User: The target is the HTH-type transcriptional regulator CmtR from Actinomycetes: MLTCETRESALARLGRALADPSRCRILVALLDGVCYPGQLASHLGLTRSNVSNHLSCLRACGLVIATYEGRQVRYALADSHLTRALGELVQVVLAVDTDQPCPAEQAPLAGAVEMTGNRTGNR

The starting binder is a nanobody, numbered sequentially along its chain: DVQLVESGGGLVQPGGSLRLSCAASGFTIKNYTMSWFRQAPGKEREFIGAITAFLNLTYYADSEKGRFTISRDNSKNTLYLQMNSLRPEDTAVYYCAAKGFGGSNYDEDYEYWGQGTLVTVSS

Here is the predicted structure of the unmutated complex.
């Protein structure tokens, strides 16, 4: 992280990235060592374009890095602390009623971009 | 106390098949990358393959050339290695091992190891 961003702001950025189930599945696959977009698409049952869009978002958010290996692009988590933190997070068991929506889903954040992505349906 | 116990080794003719088991106690294997290694007399221990912690993806060393299959049964807390088309050069002590998540599947130190089971392939 750049020194101008607060730790709280960086944490919030991570939280927004984790709010998408497909991005979470991609992040878990990266934890398991799946590095290539084609493998991610195949293993997760996602289209190549969907995977590419999410990787682009994760890269723009600073959560993944891309390394060119000839004709292939290898993706990895950008930081070892991020890797360890995500690995611990996926093991957490929450004692909550999963039928209740998260309060953040009920009240949009100021300037939230994810709300524009709901135009594909009311599902 | 953490323990990995391999079994199923023995004497087999070239071209034969053998299934190894690795029973874990003291921890649950479903949150670990589980791997098989082998060590022939006078040689360094070599990686055979792994099944990953979260997505159950399998990876194999190029040397096995599709003859080996790794699987796990989380309800029995047991890892398996199915070996087909065995050759005299497959003679070795076979070890199972467990590691946490993150990093390269081949570059991380494994946290837990079994005592090994001997496989002898004799002509």
């Amino acid at each position: 992280m750049l020194t101008c961003e607060t730790r709280e702001s960086a944490l919030a950025r991570l939280g927004r990235a984790l709010a998408d189930p497909s991005r979470c599945r991609i992040l878990v696959a990266l934890l398991d060592g799946v590095c290539y977009p084609g493998q991610l698409a195949s293993h997760l049952g996602l289209t190549r374009s969907n995977v590419s869009n999410h990787l682009s978002c994760l890269r723009a958010c600073g959560l993944v890095i891309a390394t060119y290996e000839g004709r292939q692009v290898r993706y990895a988590l950008a930081d070892s602390h991020l890797t360890r933190a995500l690995g611990e997070l996926v093991q957490v068991v929450l004692a909550v009623d999963t039928d209740q929506p998260c309060p953040a889903e009920q009240a949009p954040l100021a300037g939230a971009v994810e709300m524009t992505g709901n135009r594909t349906g009311n599902r | 106390d953490v323990q990995l116990v391999e079994s199923g080794g023995g004497l087999v003719q070239p071209g034969g098949s053998l299934r190894l088991s690795c029973a874990a106690s003291g921890f649950t294997i479903k949150n670990y990358t589980m791997s098989w290694f082998r060590q022939a007399p006078g040689k360094e221990r070599e990686f055979i393959g792994a099944i990953t912690a979260f997505l159950n993806l399998t990876y194999y060393a190029d040397s096995e050339k599709g003859r080996f299959t790794i699987s796990r049964d989380n309800s029995k807390n047991t890892l398996y290695l199915q070996m087909n088309s065995l050759r005299p050069e497959d003679t070795a002590v076979y070890y199972c091992a467990a590691k946490g998540f993150g990093g390269s599947n081949y570059d991380e130190d494994y946290e837990y190891w079994g005592q090994g089971t001997l496989v002898t392939v004799s002509s």

Reply: Every structure and binding effect here is computed rather than measured.

User: How does the binder's Thr52 to His, together with Gly102 to Ile, look for binding?

Reply: Poor; predicted binding deteriorates. In CDR2, Thr52 hydrogen-bonds to and rests against the target's Asp32, while Gly102 in CDR3 grazes the target's Leu31 and Thr83. Both replacements add bulk and may crowd the interface, but this candidate cannot be placed reliably on the target, so the cause is uncertain.

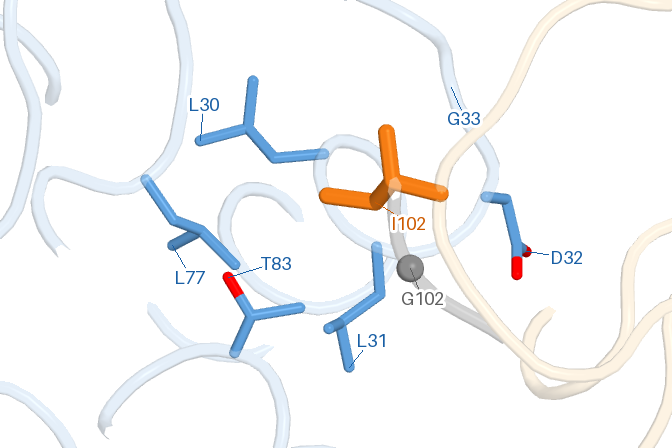
Binder Gly102 to Ile near target Leu31 and Thr83, with the old residue gray, the new one orange and target residues blue. Each close-up shows one of several predicted models, with close polar atoms joined by dashes; the discussion ignores those that don't recur across predictions.

User: Is Phe54 to Ile plus Phe101 to Tyr an upgrade over the parent sequence?

Reply: Yes, it's a predicted upgrade. In CDR2, Ile54 keeps phenylalanine's contacts with the target's Val28, Leu31, Asp32 and Val90, so a branched aliphatic side chain seems sufficient for this mostly hydrophobic patch. In CDR3, Phe101 lies against the target's Gly87 and Glu88. Tyrosine keeps Gly87, trades Glu88 for Leu31 and hydrogen-bonds to the target's Gln91. Either mutation could supply the gain, and both carry forward.

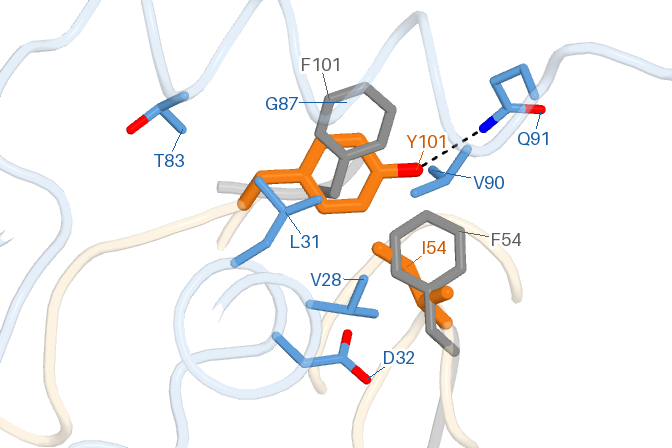
Binder Phe54 to Ile and Phe101 to Tyr, with target Val28, Leu31, Gly87, Val90 and Gln91.

User: Is Asn105 to Ile an improvement or a regression?

Reply: A large improvement in predicted binding. Asn105 in CDR3 only brushes Gly33 in a target loop, whereas Ile105 settles against it and forms a backbone-to-backbone hydrogen bond. The binder's Tyr106 also gains contact with target Tyr36 and a hydrogen bond to target Gln39, and binder Leu55 now leans on target Asp32. Isoleucine's restricted backbone preferences may help seat the loop. It joins the parent sequence.

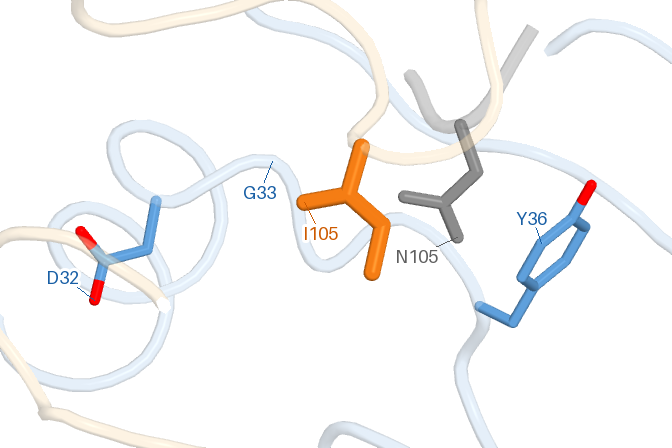
Binder Asn105 to Ile beside target Asp32, Gly33 and Tyr36.

User: Does a candidate with Tyr59 to Asn and Asp107 to Pro bind less or more avidly?

Reply: Far less avidly, by prediction. Tyr59 in CDR2 lies against the target's Val34, Gln39 and His43, and Asp107 in CDR3 forms a salt bridge with the target's Arg74. Neither replacement holds a lasting contact. The binder also shifts, and its Ile105 loses target Gly33 while its Tyr101 loses the bond to target Gln91. The missing charge or proline's rigid backbone may contribute, but the mutations' effects cannot be separated.

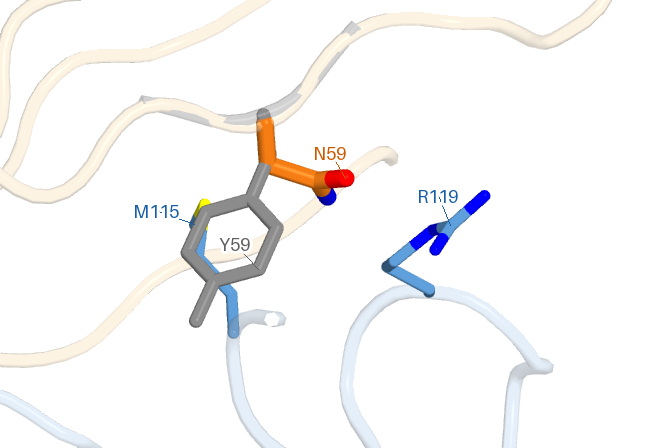
Binder Tyr59 to Asn, with the old binder laid onto the new pose and target Met115 and Arg119 drawn.

User: Can I order Ala53 to Lys with Ser104 to Asp without worrying about losing binding?

Reply: No, binding is expected to drop. In CDR2, Lys53 keeps alanine's backbone hydrogen bond to target Asp32. In CDR3, Ser104 skims the target's Gly33, Cys35 and Arg74, while Asp104 presses on Cys35 and forms a salt bridge with Arg74. Binder Tyr101 gains a hydrogen bond to the backbone of target Gly87, though binder Leu55 stops leaning on Asp32. These mostly favorable changes don't explain the drop.

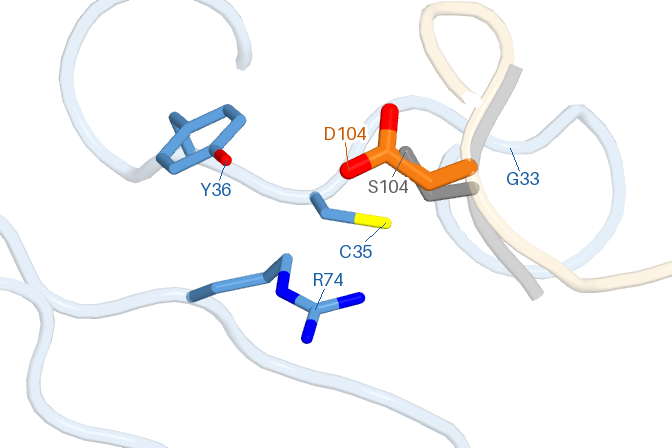
Binder Ser104 to Asp with target Gly33, Cys35, Tyr36 and Arg74.

User: How does Ile54 to Tyr look for binding?

Reply: Very poor; modelled binding deteriorates sharply. Ile54 sits against the target's Val28, Leu31 and Asp32. Tyrosine keeps the backbone hydrogen bond to Asp32 and touches the target's Val28 and Val90, but no longer nestles against Leu31 or Asp32. Binder Leu57 also loses target His43. A long ring with a polar tip probably fits this patch badly, so Ile54 stays.

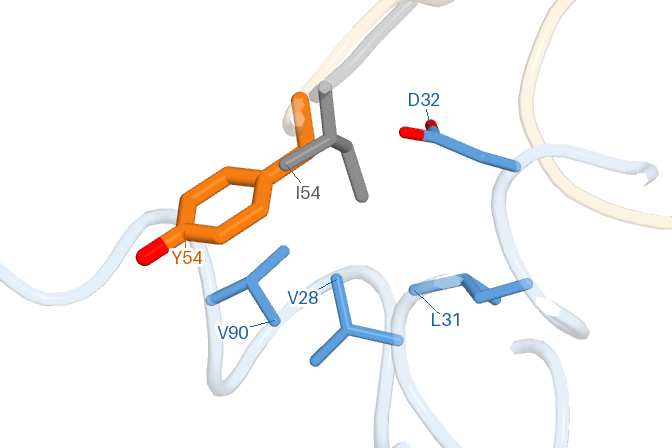
Binder Ile54 to Tyr among target Val28, Leu31, Asp32 and Val90.

User: Is Tyr59 to Val an upgrade over the parent sequence?

Reply: Yes, it's a computed upgrade, and it carries forward. Tyrosine spans the target's Val34, Gln39 and His43, while valine reaches only His43. Elsewhere, the binder's Ile54 and Leu55 lose packing against target Val28 and Asp32 respectively, and its Tyr101 loses the bond to target Gln91. The contacts don't account for the gain, but position 59 evidently needs no aromatic ring.

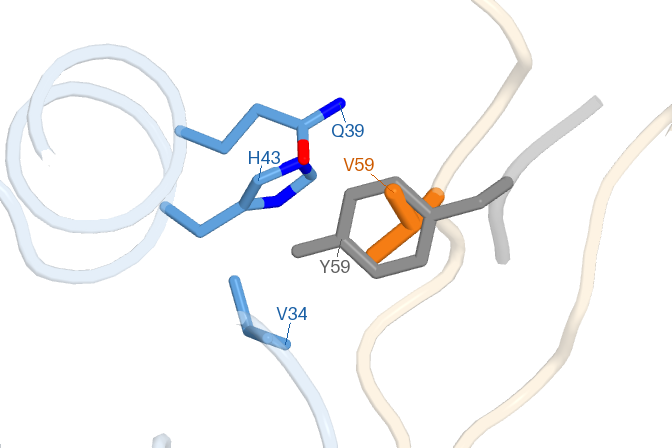
Binder Tyr59 to Val near target Val34, Gln39 and His43.

User: In terms of binding, is Leu55 to Arg an improvement or a regression?

Reply: A predicted regression. Leu55 in CDR2 covers Val28 and Ala29 on a target helix, and its backbone hydrogen-bonds to target Asp32. Arginine preserves all this and reaches the target's Leu44, but brings a positive charge close to the target's Arg25. Repulsion may outweigh the added contact.

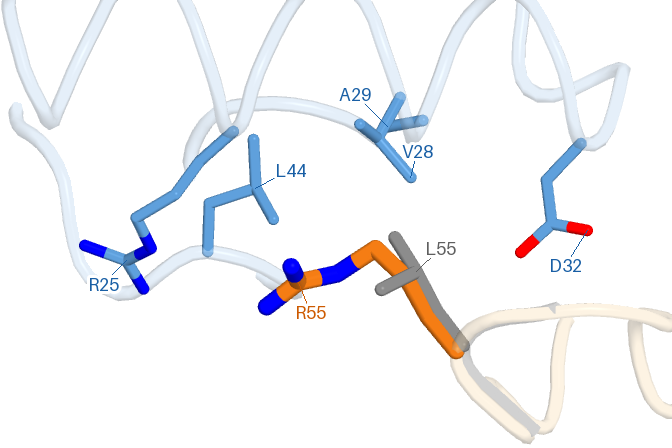
Binder Leu55 to Arg with target Arg25, Val28, Ala29 and Leu44.

User: Does the Thr52 to Ala candidate bind less or more avidly than the parent sequence?

Reply: Less avidly, as modelled. Alanine still touches the target's Asp32 but lacks the hydroxyl with which threonine hydrogen-bonds to it. Binder Tyr106 gains contact with target Cys35, apparently too little compensation. The earlier His52 candidate also fits a preference for a small hydrogen-bond donor here, though it carries another mutation.

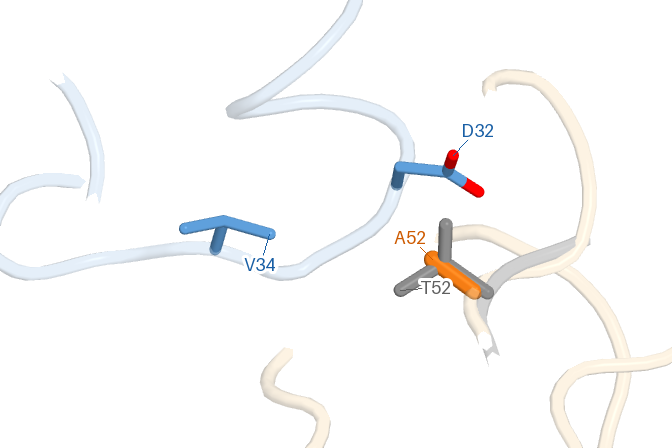
Binder Thr52 to Ala beside target Asp32 and Val34.

User: Can I order Ala53 to Leu without worrying about losing binding?

Reply: Yes, binding is predicted to improve. Leucine keeps the backbone hydrogen bond to target Asp32 and adds no contact itself. The gains appear elsewhere: the binder's Ile54, Tyr101 and Tyr106 pick up the target's Val28, Thr83 and Val34, respectively. The larger side chain may act indirectly by settling the binding loops. Leu53 enters the parent sequence.

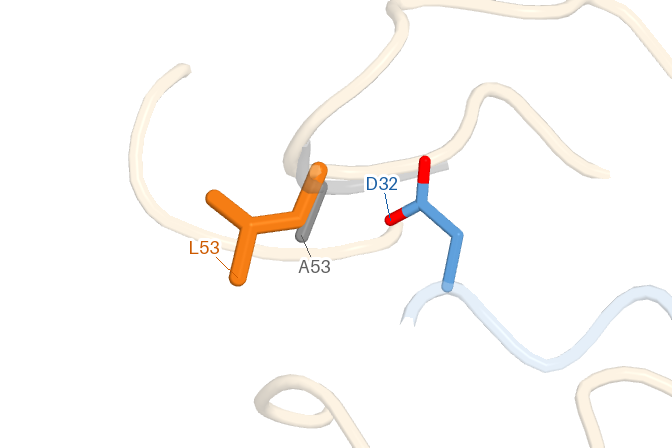
Binder Ala53 to Leu next to target Asp32.

User: How does Gly102 to Ser look for binding?

Reply: Poor; computed binding weakens. In the parent sequence, Gly102 now makes a main-chain hydrogen bond with the backbone of target Leu31. Serine has no persistent contact, and binder Tyr106 loses target Val34. Glycine's small size and flexibility probably permit the close approach, which would also fit the earlier candidate containing Ile102.

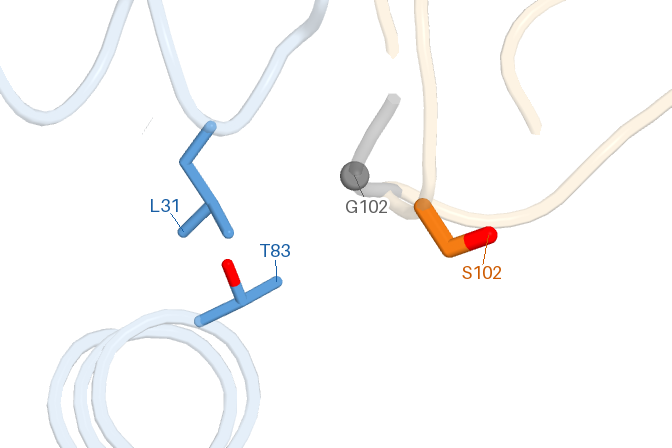
Binder Gly102 to Ser near target Leu31 and Thr83.

User: Is Leu55 to Tyr an upgrade?

Reply: No, it's a predicted downgrade. Like arginine, tyrosine retains leucine's contacts with the target's Val28, Ala29 and Asp32 and extends to its Leu44. However, binder Ile54 loses target Val90, binder Tyr106 loses target Val34, and the binder's framework Tyr60 loses its backbone hydrogen bond to target Gln39. Since both longer residues fare worse, size may matter as well as charge.

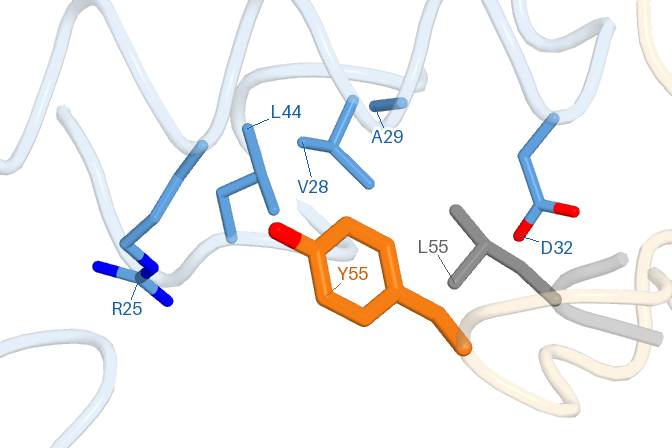
Binder Leu55 to Tyr with target Val28, Ala29, Asp32 and Leu44.

User: Is Leu57 to Thr an improvement or a regression?

Reply: A regression in modelled binding. Leu57 in CDR2 rests against His43 on a target helix, and threonine makes no stable contact. The shorter, more polar side chain probably cannot cover the histidine as leucine does.

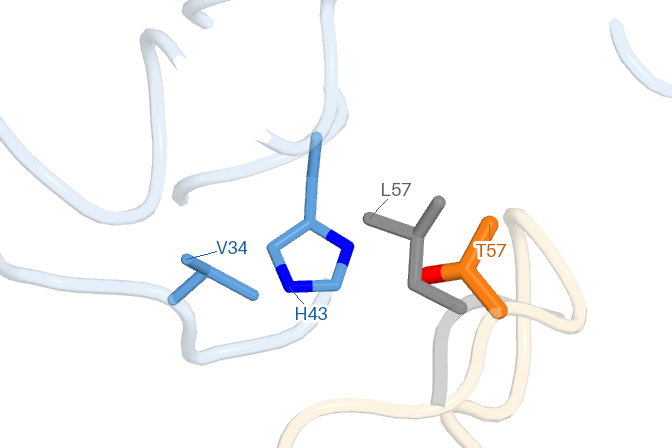
Binder Leu57 to Thr near target Val34 and His43.

User: Does Thr58 to Phe make the nanobody bind less or more avidly?

Reply: About equally avidly, by prediction. Threonine and phenylalanine alike make only glancing contact with target His43. This CDR2 side chain seems to contribute little to the interface, and the parent sequence keeps Thr58.

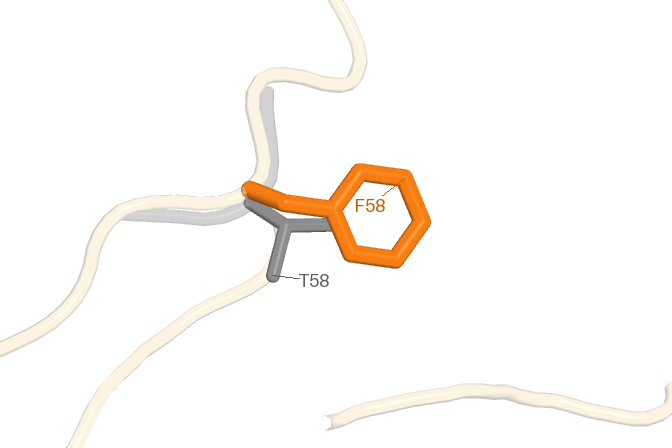
Binder Thr58 to Phe, with no target residue close enough to be drawn.

User: Can I order Tyr101 to Glu with Asp107 to Gln without risking binding?

Reply: No, binding is expected to fall steeply. Tyr101 lies across the target's Leu31, Thr83 and Gly87, and glutamate retains only Leu31. Neutral Gln107 gives up the salt bridge to target Arg74, merely brushing it and target Glu69. Binder Ser104 also loses its hydrogen bond to Arg74, and binder Tyr106 loses its hold on target Gln39. Both the lost ring and the lost charge pairing are plausible causes, and neither is isolated.

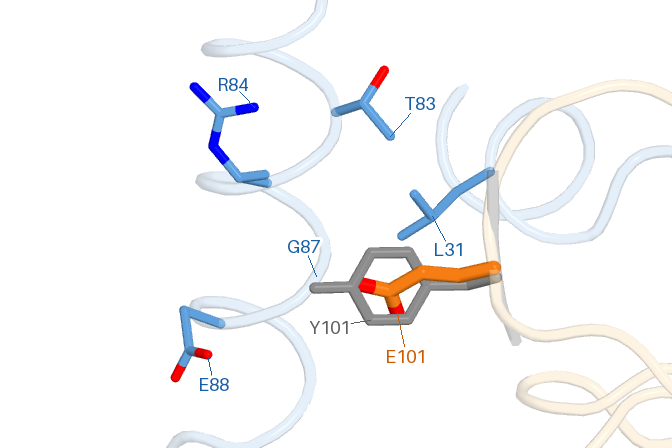
Binder Tyr101 to Glu with target Leu31, Thr83, Arg84, Gly87 and Glu88.

User: Which candidate is best overall?

Reply: The one combining Ala53 to Leu, Phe54 to Ile, Tyr59 to Val, Phe101 to Tyr and Asn105 to Ile. It is predicted to bind far better than the start, with a confidently modelled interface.

Its sequence is: DVQLVESGGGLVQPGGSLRLSCAASGFTIKNYTMSWFRQAPGKEREFIGAITLILNLTVYADSEKGRFTISRDNSKNTLYLQMNSLRPEDTAVYYCAAKGYGGSIYDEDYEYWGQGTLVTVSS

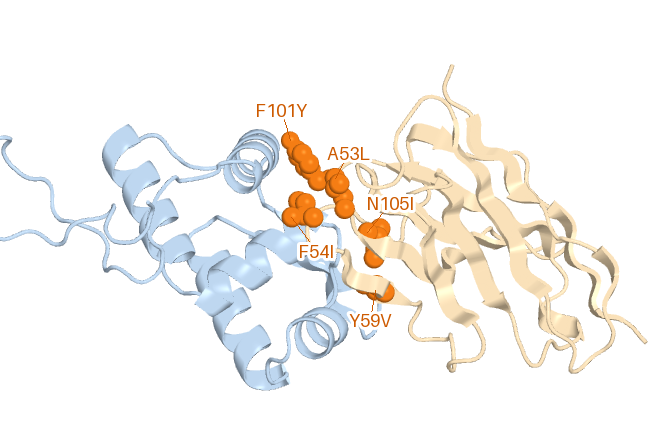
The whole final complex, with the target pale blue, the binder pale orange and side chains that differ from the start as orange spheres.

User: What does this target want from a binder?

Reply: The predictions favor a CDR2 that gathers around the target's Asp32, offering it the Thr52 hydroxyl and the backbone of binder residues 53 to 55. Aliphatic side chains suit this region: Ile54 and Leu55 on the patch around target Val28, Leu57 and Val59 against target His43, and Leu53 as probable indirect support.

In CDR3, they favor Gly102 and Ile105 for backbone pairing with the target's Leu31 and Gly33, with Ile105 giving the largest gain. The binder's Tyr101 covers the target's Leu31, Thr83 and Gly87, its Tyr106 lies along target residues 34 to 36 and bonds to target Gln39, and its acidic Asp107 pairs with target Arg74, although none of these three is varied alone.

The predictions disfavor tyrosine at binder position 54 or 55, arginine near target Arg25, loss of the hydroxyl at 52, a short polar residue at 57 and a side chain at 102. Both candidates that remove Asp107 fare far worse, so it is safest kept. Extra contacts alone do not ensure better predicted binding.